Q: The target is methionine--tRNA ligase, possibly just one domain of it: MITYDDFKKLELRVAVIKEASFHPDADKLYVLKIDSGGTEKQLVAGIRQHYLPEELIGKQIIIIDNLEPKAVRGIMSNGMLLAASDEDGLSLICPDKPRKPGSTVK

The starting binder is a nanobody, numbered sequentially along its chain: QVQLVESGGGLVQAGGSLRLSCAASGSGIRIYAAGWYRQAPGKQREVVATSDSRGITNYADSVKGRFTISRDNDKNTVDLQMNNLKPEDTADYYCRAIILDSRGIYRLYWGQGTQVTVSS

Co-folded model of the target and the binder:
Amino acid sequence: MITYDDFKKLELRVAVIKEASFHPDADKLYVLKIDSGGTEKQLVAGIRQHYLPEELIGKQIIIIDNLEPKAVRGIMSNGMLLAASDEDGLSLICPDKPRKPGSTVK
Amino acid sequence: QVQLVESGGGLVQAGGSLRLSCAASGSGIRIYAAGWYRQAPGKQREVVATSDSRGITNYADSVKGRFTISRDNDKNTVDLQMNNLKPEDTADYYCRAIILDSRGIYRLYWGQGTQVTVSS
């Protein structure tokens, strides 16, 4: 069981994907540049089998903005996007309607 | 520096034609996907025509049969042929493209826009 105070520790925010490139050493990974409300960050995300670059660039997504930075296959990731998956595929978690980049999730 | 530059806008009589061109400048770049958008005074920007990474085209209902989007990958251009123009086509027209640069980075670019005025 987690409390509401535990939930409040997560900085969940709307972000916009600005750039994408393929991770040089991992065939399932993108390297993404995202804008989370005036801050550009780099994410490494395992969604390459599910999305073409044209589906990603300009898309609004939900990220954990305060996750501890970590190297993923040698490239730094500063946050994490949210996705839902099942046996049929993967879907990015996104605002239902456009919101300002950096908008909080409650 | 990657830039998109539109050209070909202007004043035209209803029933006339214009060809808009969008050129992507930069060394070692390629247009990955592109489209033309427009914004009339007091209205929101809307999609007019798109050409995806496979070259599949899509058009707004209001322009189907009148407008044709085409790409020239050798020249890094995206054109919009506009025929049988109507006063309601009056707008600023914007080129939008996802460009793959020499570093292998995909990024979205917008042009500055070119104005089309269709007089009755």
């Amino acid at each position: 069981m987690i409390t509401y105070d535990d939930f409040k520790k997560l900085e969940l925010r709307v972000a916009v994907i600005k750039e994408a490139s393929f991770h040089p050493d991992a065939d399932k990974l993108y390297v993404l540049k995202i804008d989370s409300g005036g801050t550009e960050k780099q994410l490494v995300a395992g969604i390459r089998q599910h999305y073409l670059p044209e589906e990603l660039i300009g898309k609004q997504i939900i990220i954990i903005d305060n996750l501890e930075p970590k190297a993923v296959r040698g490239i730094m990731s500063n946050g994490m996007l949210l996705a839902a998956s099942d046996e049929d595929g993967l879907s990015l978690i996104c605002p239902d309607k456009p919101r300002k980049p950096g908008s909080t999730v409650k | 520096q990657v830039q998109l530059v539109e050209s070909g806008g202007g004043l035209v009589q209803a029933g006339g034609s214009l060809r808009l061109s969008c050129a992507a400048s930069g060394s070692g770049i390629r247009i990955y996907a592109a489209g033309w958008y427009r914004q009339a005074p007091g209205k929101q920007r809307e999609v007019v025509a798109t050409s995806d990474s496979r070259g599949i085209t899509n058009y707004a209902d209001s322009v189907k049969g009148r407008f044709t989007i085409s790409r020239d990958n050798d020249k890094n251009t995206v054109d919009l042929q506009m025929n049988n123009l109507k006063p309601e086509d009056t707008a600023d027209y914007y080129c939008r493209a996802i460009i793959l640069d020499s570093r292998g980075i995909y990024r979205l670019y917008w042009g500055q826009g070119t104005q089309v005025t269709v007089s009755s």

A: All structures and outcomes here are computed predictions, and none has been measured in an experiment.

Q: The first step makes the binder mutations R96->W and I98->W. Is predicted binding enhanced?

A: No, it is greatly diminished. In the starting design, these CDR3 residues face a target helix and the loop after it: R96 grazes I57, and I98 rests against E54 and I57. With both tryptophans, the binder has no reliable placement. The large rings may crowd this patch, though neither can be blamed individually. The starting sequence remains the working design.

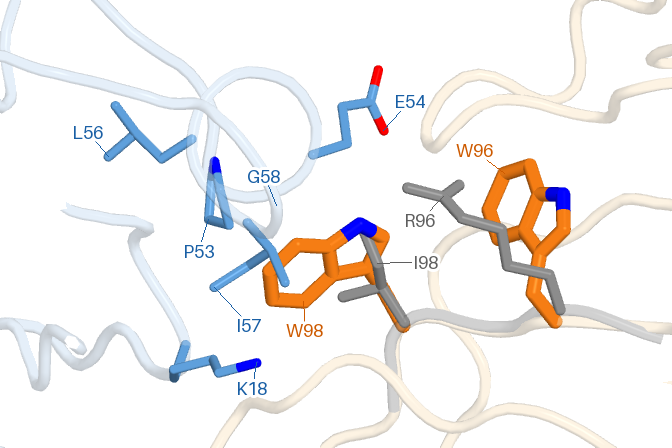
R96->W and I98->W, overlaid on the earlier pose near target P53, E54 and I57, with old side chains gray, new ones orange and target residues blue. Throughout, dashed lines are the polar contacts of just the one model drawn; the text goes by what most predictions agree on, which may be fewer bonds.

Q: Would G104->I, in CDR3, be expected to bind less well than the working design?

A: Yes, far less well. Binder G104 brushes A20 and S21 on a target strand, and isoleucine there leaves the binding arrangement uncertain. Glycine takes little room and allows backbone turns that branched residues resist, so crowding or a change in loop shape could be responsible. G104 stays.

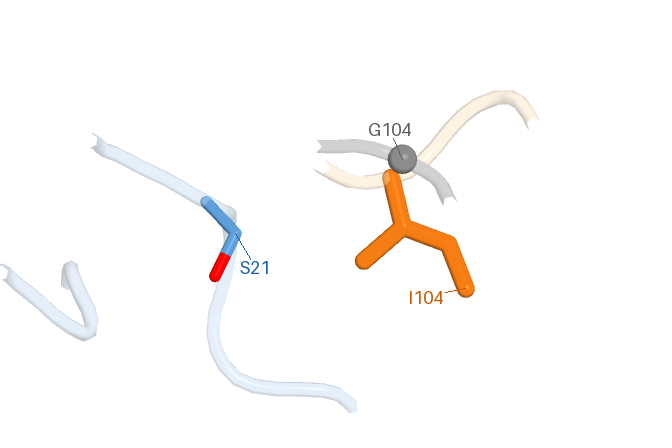
G104->I beside target S21.

Q: In which direction does S53->N, in CDR2, push predicted binding?

A: Steeply downward. Binder S53 hydrogen-bonds to target E54 through both backbone and side chain, whereas the variant has no dependable pose. Asparagine can donate hydrogen bonds too, but its longer side chain probably cannot reproduce the close fit of serine's hydroxyl. Serine is kept.

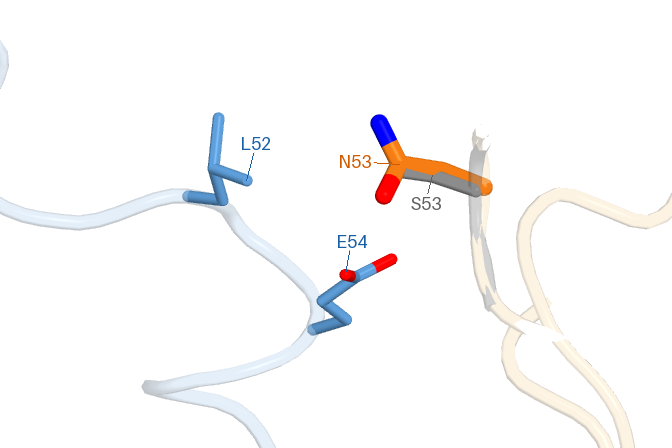
S53->N, overlaid on the earlier pose near target L52 and E54.

Q: Suppose I say that I105->Y with L108->F would impair recognition of the target. Is that true in the predictions?

A: True, and severely so. In CDR3, I105 lies against target E19 and L108 against target I57. With aromatic rings at both positions, no convincing complex emerges. The rings may be too broad or rigid for these contacts, but their separate effects are unknown. Both mutations are dropped.

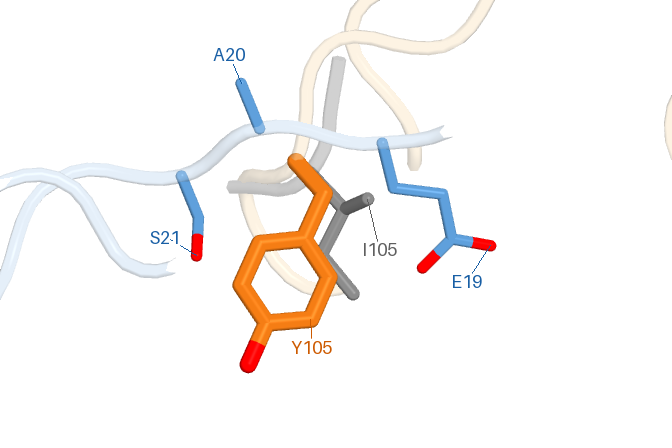
I105->Y, overlaid on the earlier pose beside target E19, A20 and S21.

Q: Up, down or flat: predicted binding after A33->H and Y106->K?

A: Far down. Binder A33, in CDR1, sits against target E54. Y106, in CDR3, makes a backbone-to-backbone hydrogen bond with target A20 and nestles among A20, F22, P53 and I57. The variant finds no clear position on the target. Lysine seems a poor substitute for a ring on that nonpolar surface, and histidine may crowd E54, but this step cannot separate the two. Neither is retained.

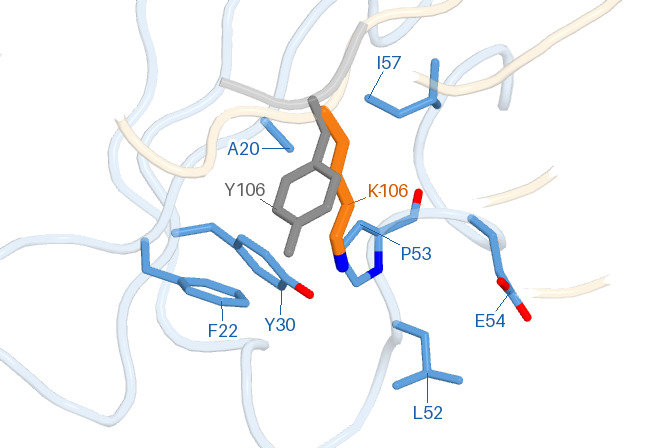
Y106->K, overlaid on the earlier pose near target A20, F22, P53 and I57.

Q: Does the combination of D52->R and L108->M enhance modelled binding?

A: Yes, it does. Binder D52, in CDR2, puts a negative charge close to the negative target E54. Arginine instead lies against E54 and forms a salt bridge with it. In CDR3, leucine's contact with target I57 gives way to lighter methionine contacts with K18, I57 and G58. Turning repulsion into attraction is a plausible explanation, although the gain belongs to the pair. Both mutations enter the working design.

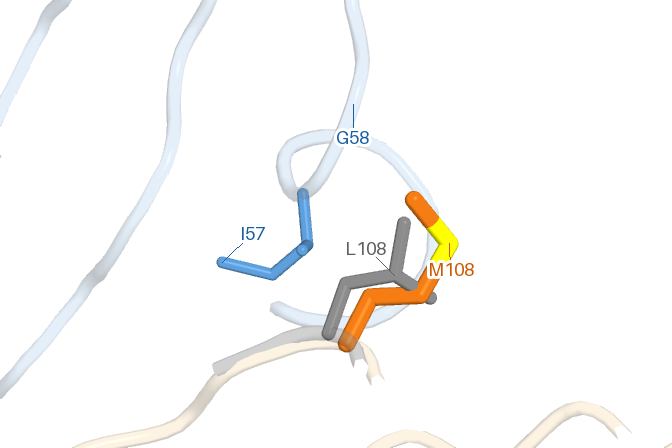
L108->M beside target I57 and G58.

Q: Would I98->N with I105->F be predicted to bind less well than this working design?

A: Yes, much less well, and the binder adopts a different pose. Where I98 meets target E54 and I57, asparagine keeps no consistent contact. Position 105 leaves target E19, and its phenylalanine settles against target Q42. Losing the nonpolar side chain at 98 could loosen the original arrangement, or the new ring could favor another. Both isoleucines stay.

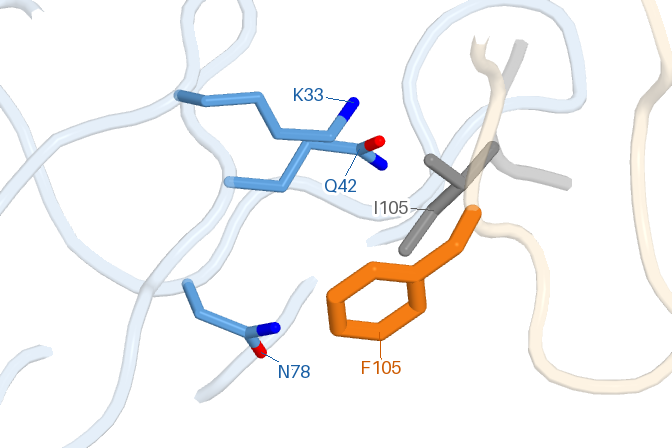
I105->F near target K33, Q42 and N78, with the old binder overlaid on the new pose.

Q: Which way does Y106->W move the binding prediction?

A: Sharply downward. Tyrosine's hydrogen bond to the target A20 backbone and its fit against F22, P53 and I57 give way to a complex with no trustworthy geometry. Being aromatic is evidently not enough. The site probably suits the size and shape of tyrosine's single ring, so Y106 remains.

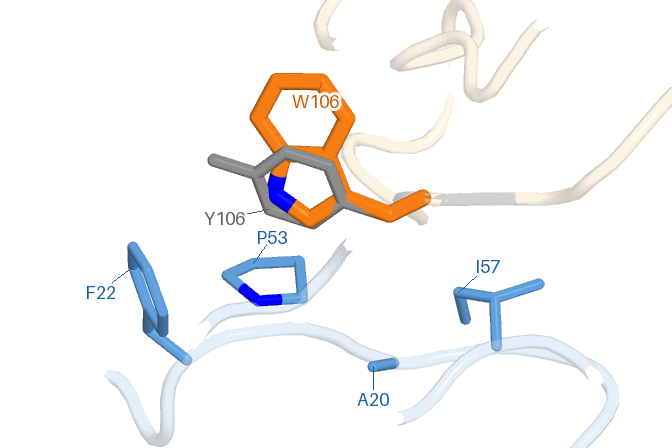
Y106->W, overlaid on the earlier pose among target A20, F22, P53 and I57.

Q: Take the claim that Y106->K, on its own, would impair recognition. Do the predictions agree?

A: They do, and the loss is large. Again the binder has no reliable placement, this time with A33 untouched, so lysine alone is enough to upset this design. It could in principle keep the backbone hydrogen bond to target A20, but a flexible, charged chain probably cannot replace the ring against F22, P53 and I57. The working design is unchanged.

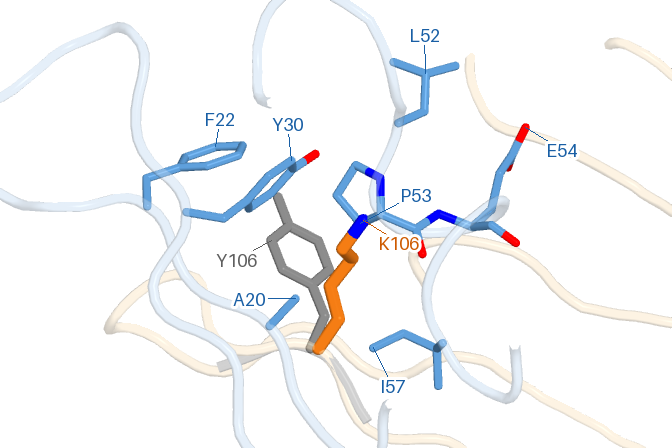
Y106->K, overlaid on the earlier pose beside target A20, F22, Y30, P53 and I57.

Q: After R52->Y and R107->V, is computed binding up, down or flat?

A: Down, by a wide margin. Binder Y52 still lies against target E54, and V107, in CDR3, against target E19, but the salt bridges both arginines make are gone. Binder A33 regains contact with E54, and R107's unfavorable proximity to the positive target K33 disappears, yet these do not compensate. This suggests that charge pairing matters at one or both glutamates. The arginines are kept.

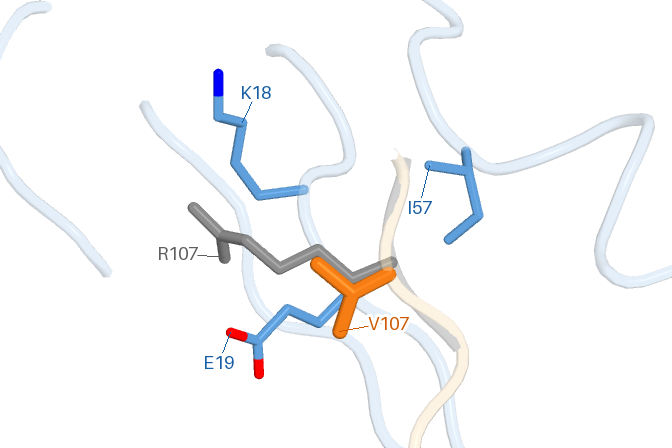
R107->V near target K18, E19 and I57.

Q: Is predicted binding enhanced by I98->L?

A: No, it is strongly diminished. Leucine keeps the binder's contacts with target E54 and I57 and adds P53, so the contacts do not explain the loss. Isoleucine branches closer to the backbone, which might matter for the fit or the shape of CDR3. I98 stays.

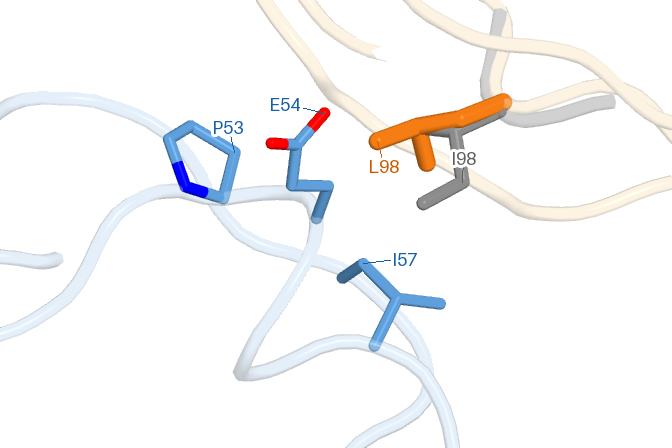
I98->L against target P53, E54 and I57.

Q: Would Y32->D together with I98->L be expected to bind less well?

A: Yes, far less well. Binder Y32, in CDR1, rests on target P53 and E54, and I98 on E54 and I57; the variant has no well-defined pose. Aspartate may be repelled by E54, but leucine is already damaging alone, so this step says little about position 32. Neither mutation is carried forward.

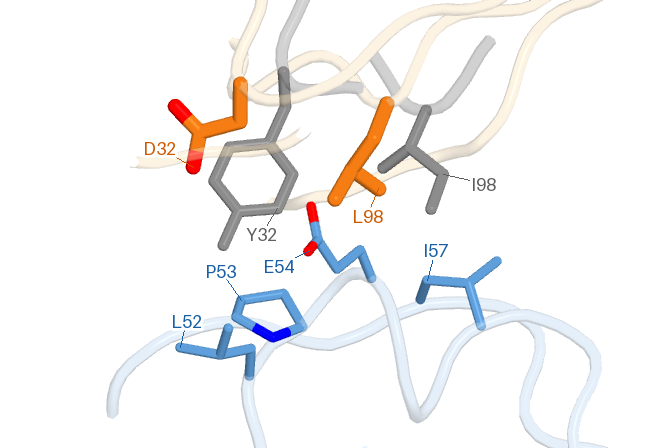
Y32->D and I98->L near target L52, P53, E54 and I57.

Q: In which direction does Y32->E alone push predicted binding?

A: Strongly downward, with no credible placement of the binder. The mutation removes the ring lying against target P53 and E54 and brings a negative charge to that same spot. Repulsion from E54 is a likely contributor, though this result cannot distinguish it from the loss of the ring. Glutamate is set aside.

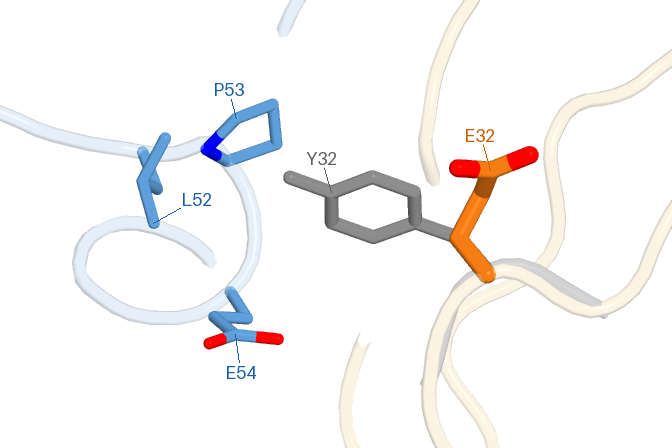
Y32->E, overlaid on the earlier pose near target L52, P53 and E54.

Q: S53->D would impair recognition: true or not, according to the predictions?

A: True, it is greatly impaired. The hydrogen bonds from binder S53 to target E54 give way to an unresolved arrangement. Aspartate's side chain normally cannot donate a hydrogen bond and would repel the glutamate. Since neutral asparagine also fares badly, serine's small size and hydroxyl probably matter as well as charge. S53 remains.

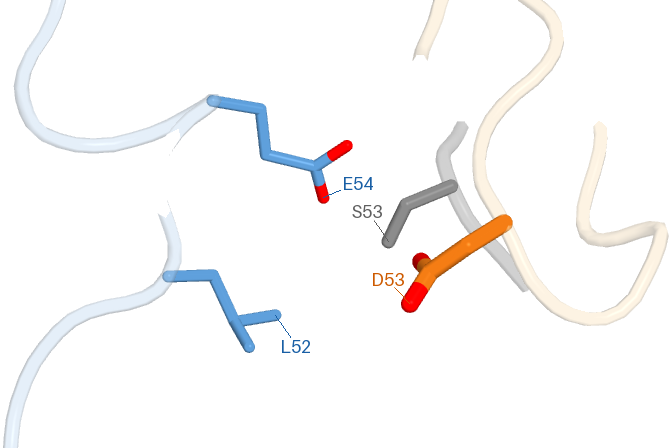
S53->D, overlaid on the earlier pose beside target L52 and E54.

Q: Up, down or flat for modelled binding with I98->K?

A: Far down, and the binder's position becomes uncertain. Lysine might in principle pair with target E54, but binder I98 also covers the nonpolar target I57. Taken with the leucine result, this suggests the position needs isoleucine's particular shape, which a complementary charge cannot replace. The working design keeps I98.

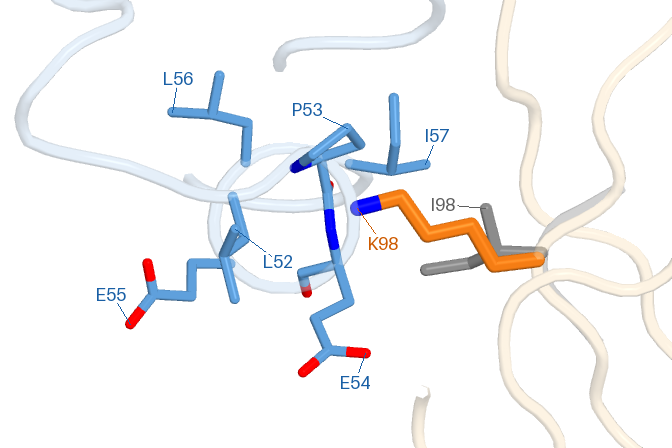
I98->K, overlaid on the earlier pose near target P53, E54 and I57.

Q: Does Y32->N enhance predicted binding?

A: Yes, it is enhanced. Asparagine only skims target P53 and E54, where tyrosine lies firmly against them, while neighboring binder A33 regains contact with E54. A smaller, neutral residue may let CDR1 settle more comfortably. The ring is thus dispensable, which makes charge the likelier problem with glutamate here. N32 joins R52 and M108 in the working design.

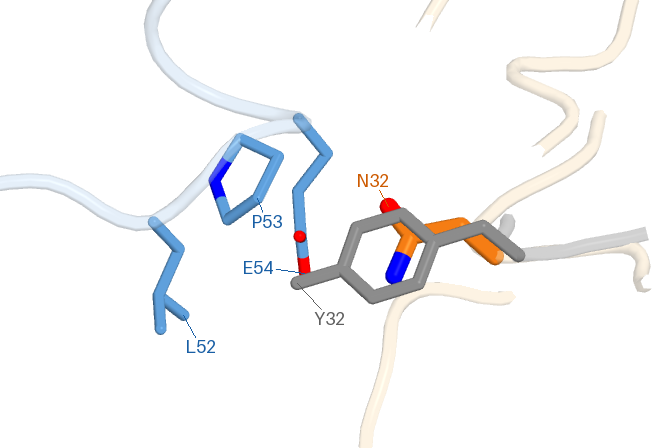
Y32->N beside target L52, P53 and E54.

Q: Would N32->D with R52->K be predicted to bind less well than that?

A: Yes, much less well. In the working design, N32 lightly touches target P53 and E54, and R52 now only grazes E54. Even so, replacing them leaves no dependable pose. Aspartate brings a negative charge near E54, echoing the other acidic mutations at 32. Lysine preserves the positive charge but has a shorter reach than arginine. Either could contribute, and both are dropped.

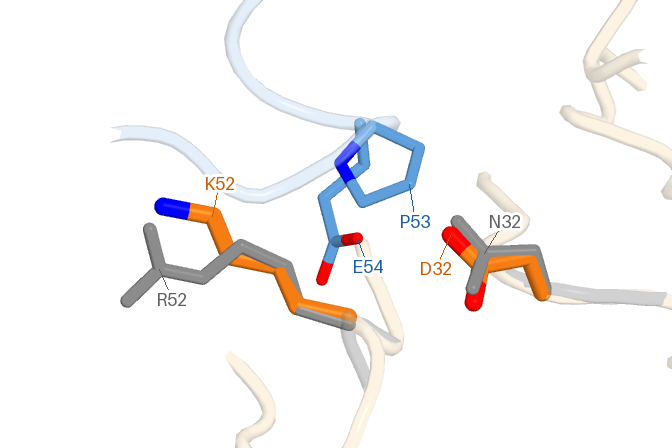
N32->D and R52->K, overlaid on the earlier pose near target P53 and E54.

Q: Which design is best overall?

A: The one carrying Y32->N, D52->R and L108->M. It is predicted to bind far better than the starting nanobody, with a confidently modelled interface.

Its sequence is: QVQLVESGGGLVQAGGSLRLSCAASGSGIRINAAGWYRQAPGKQREVVATSRSRGITNYADSVKGRFTISRDNDKNTVDLQMNNLKPEDTADYYCRAIILDSRGIYRMYWGQGTQVTVSS

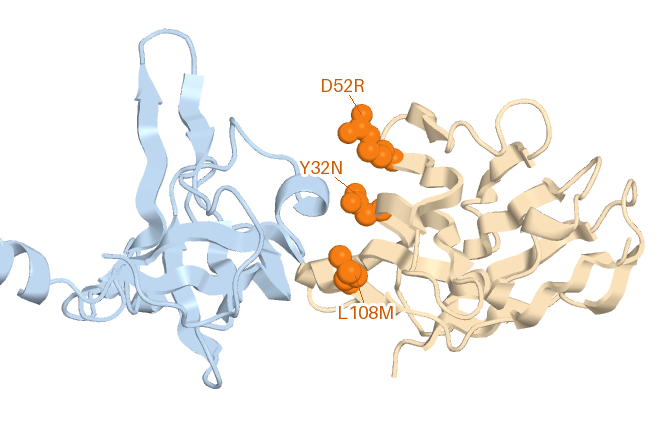
The whole final complex, with the target pale blue, the binder pale orange and the side chains that differ from the start as orange spheres.

Q: What does this target want from a binder?

A: The predictions favor a close fit to a nonpolar patch flanked by the target's E19 and E54. CDR3 carries most of the interface. Y106 supplies a single ring against target A20, F22, P53 and I57, plus a backbone hydrogen bond to A20. I98 provides a branched, nonpolar side chain against E54 and I57, and M108 a flexible one against I57. At target E19, I105 adds nonpolar contact and R107 a salt bridge, although neither is changed in isolation.

Around target E54, the predictions favor small, neutral binder residues: S53 for hydrogen bonding, A33 for close contact and asparagine at 32. Arginine is the favored residue at 52, with the caveats that it arrives together with M108 and that its salt bridge is not a firm feature of the final interface.

They argue against acidic side chains near E54, bulk at binder G104, and the paired aromatic substitutions in CDR3. Even conservative-looking replacements at S53, I98 and Y106 carry a large predicted cost, so those positions are best left as they are.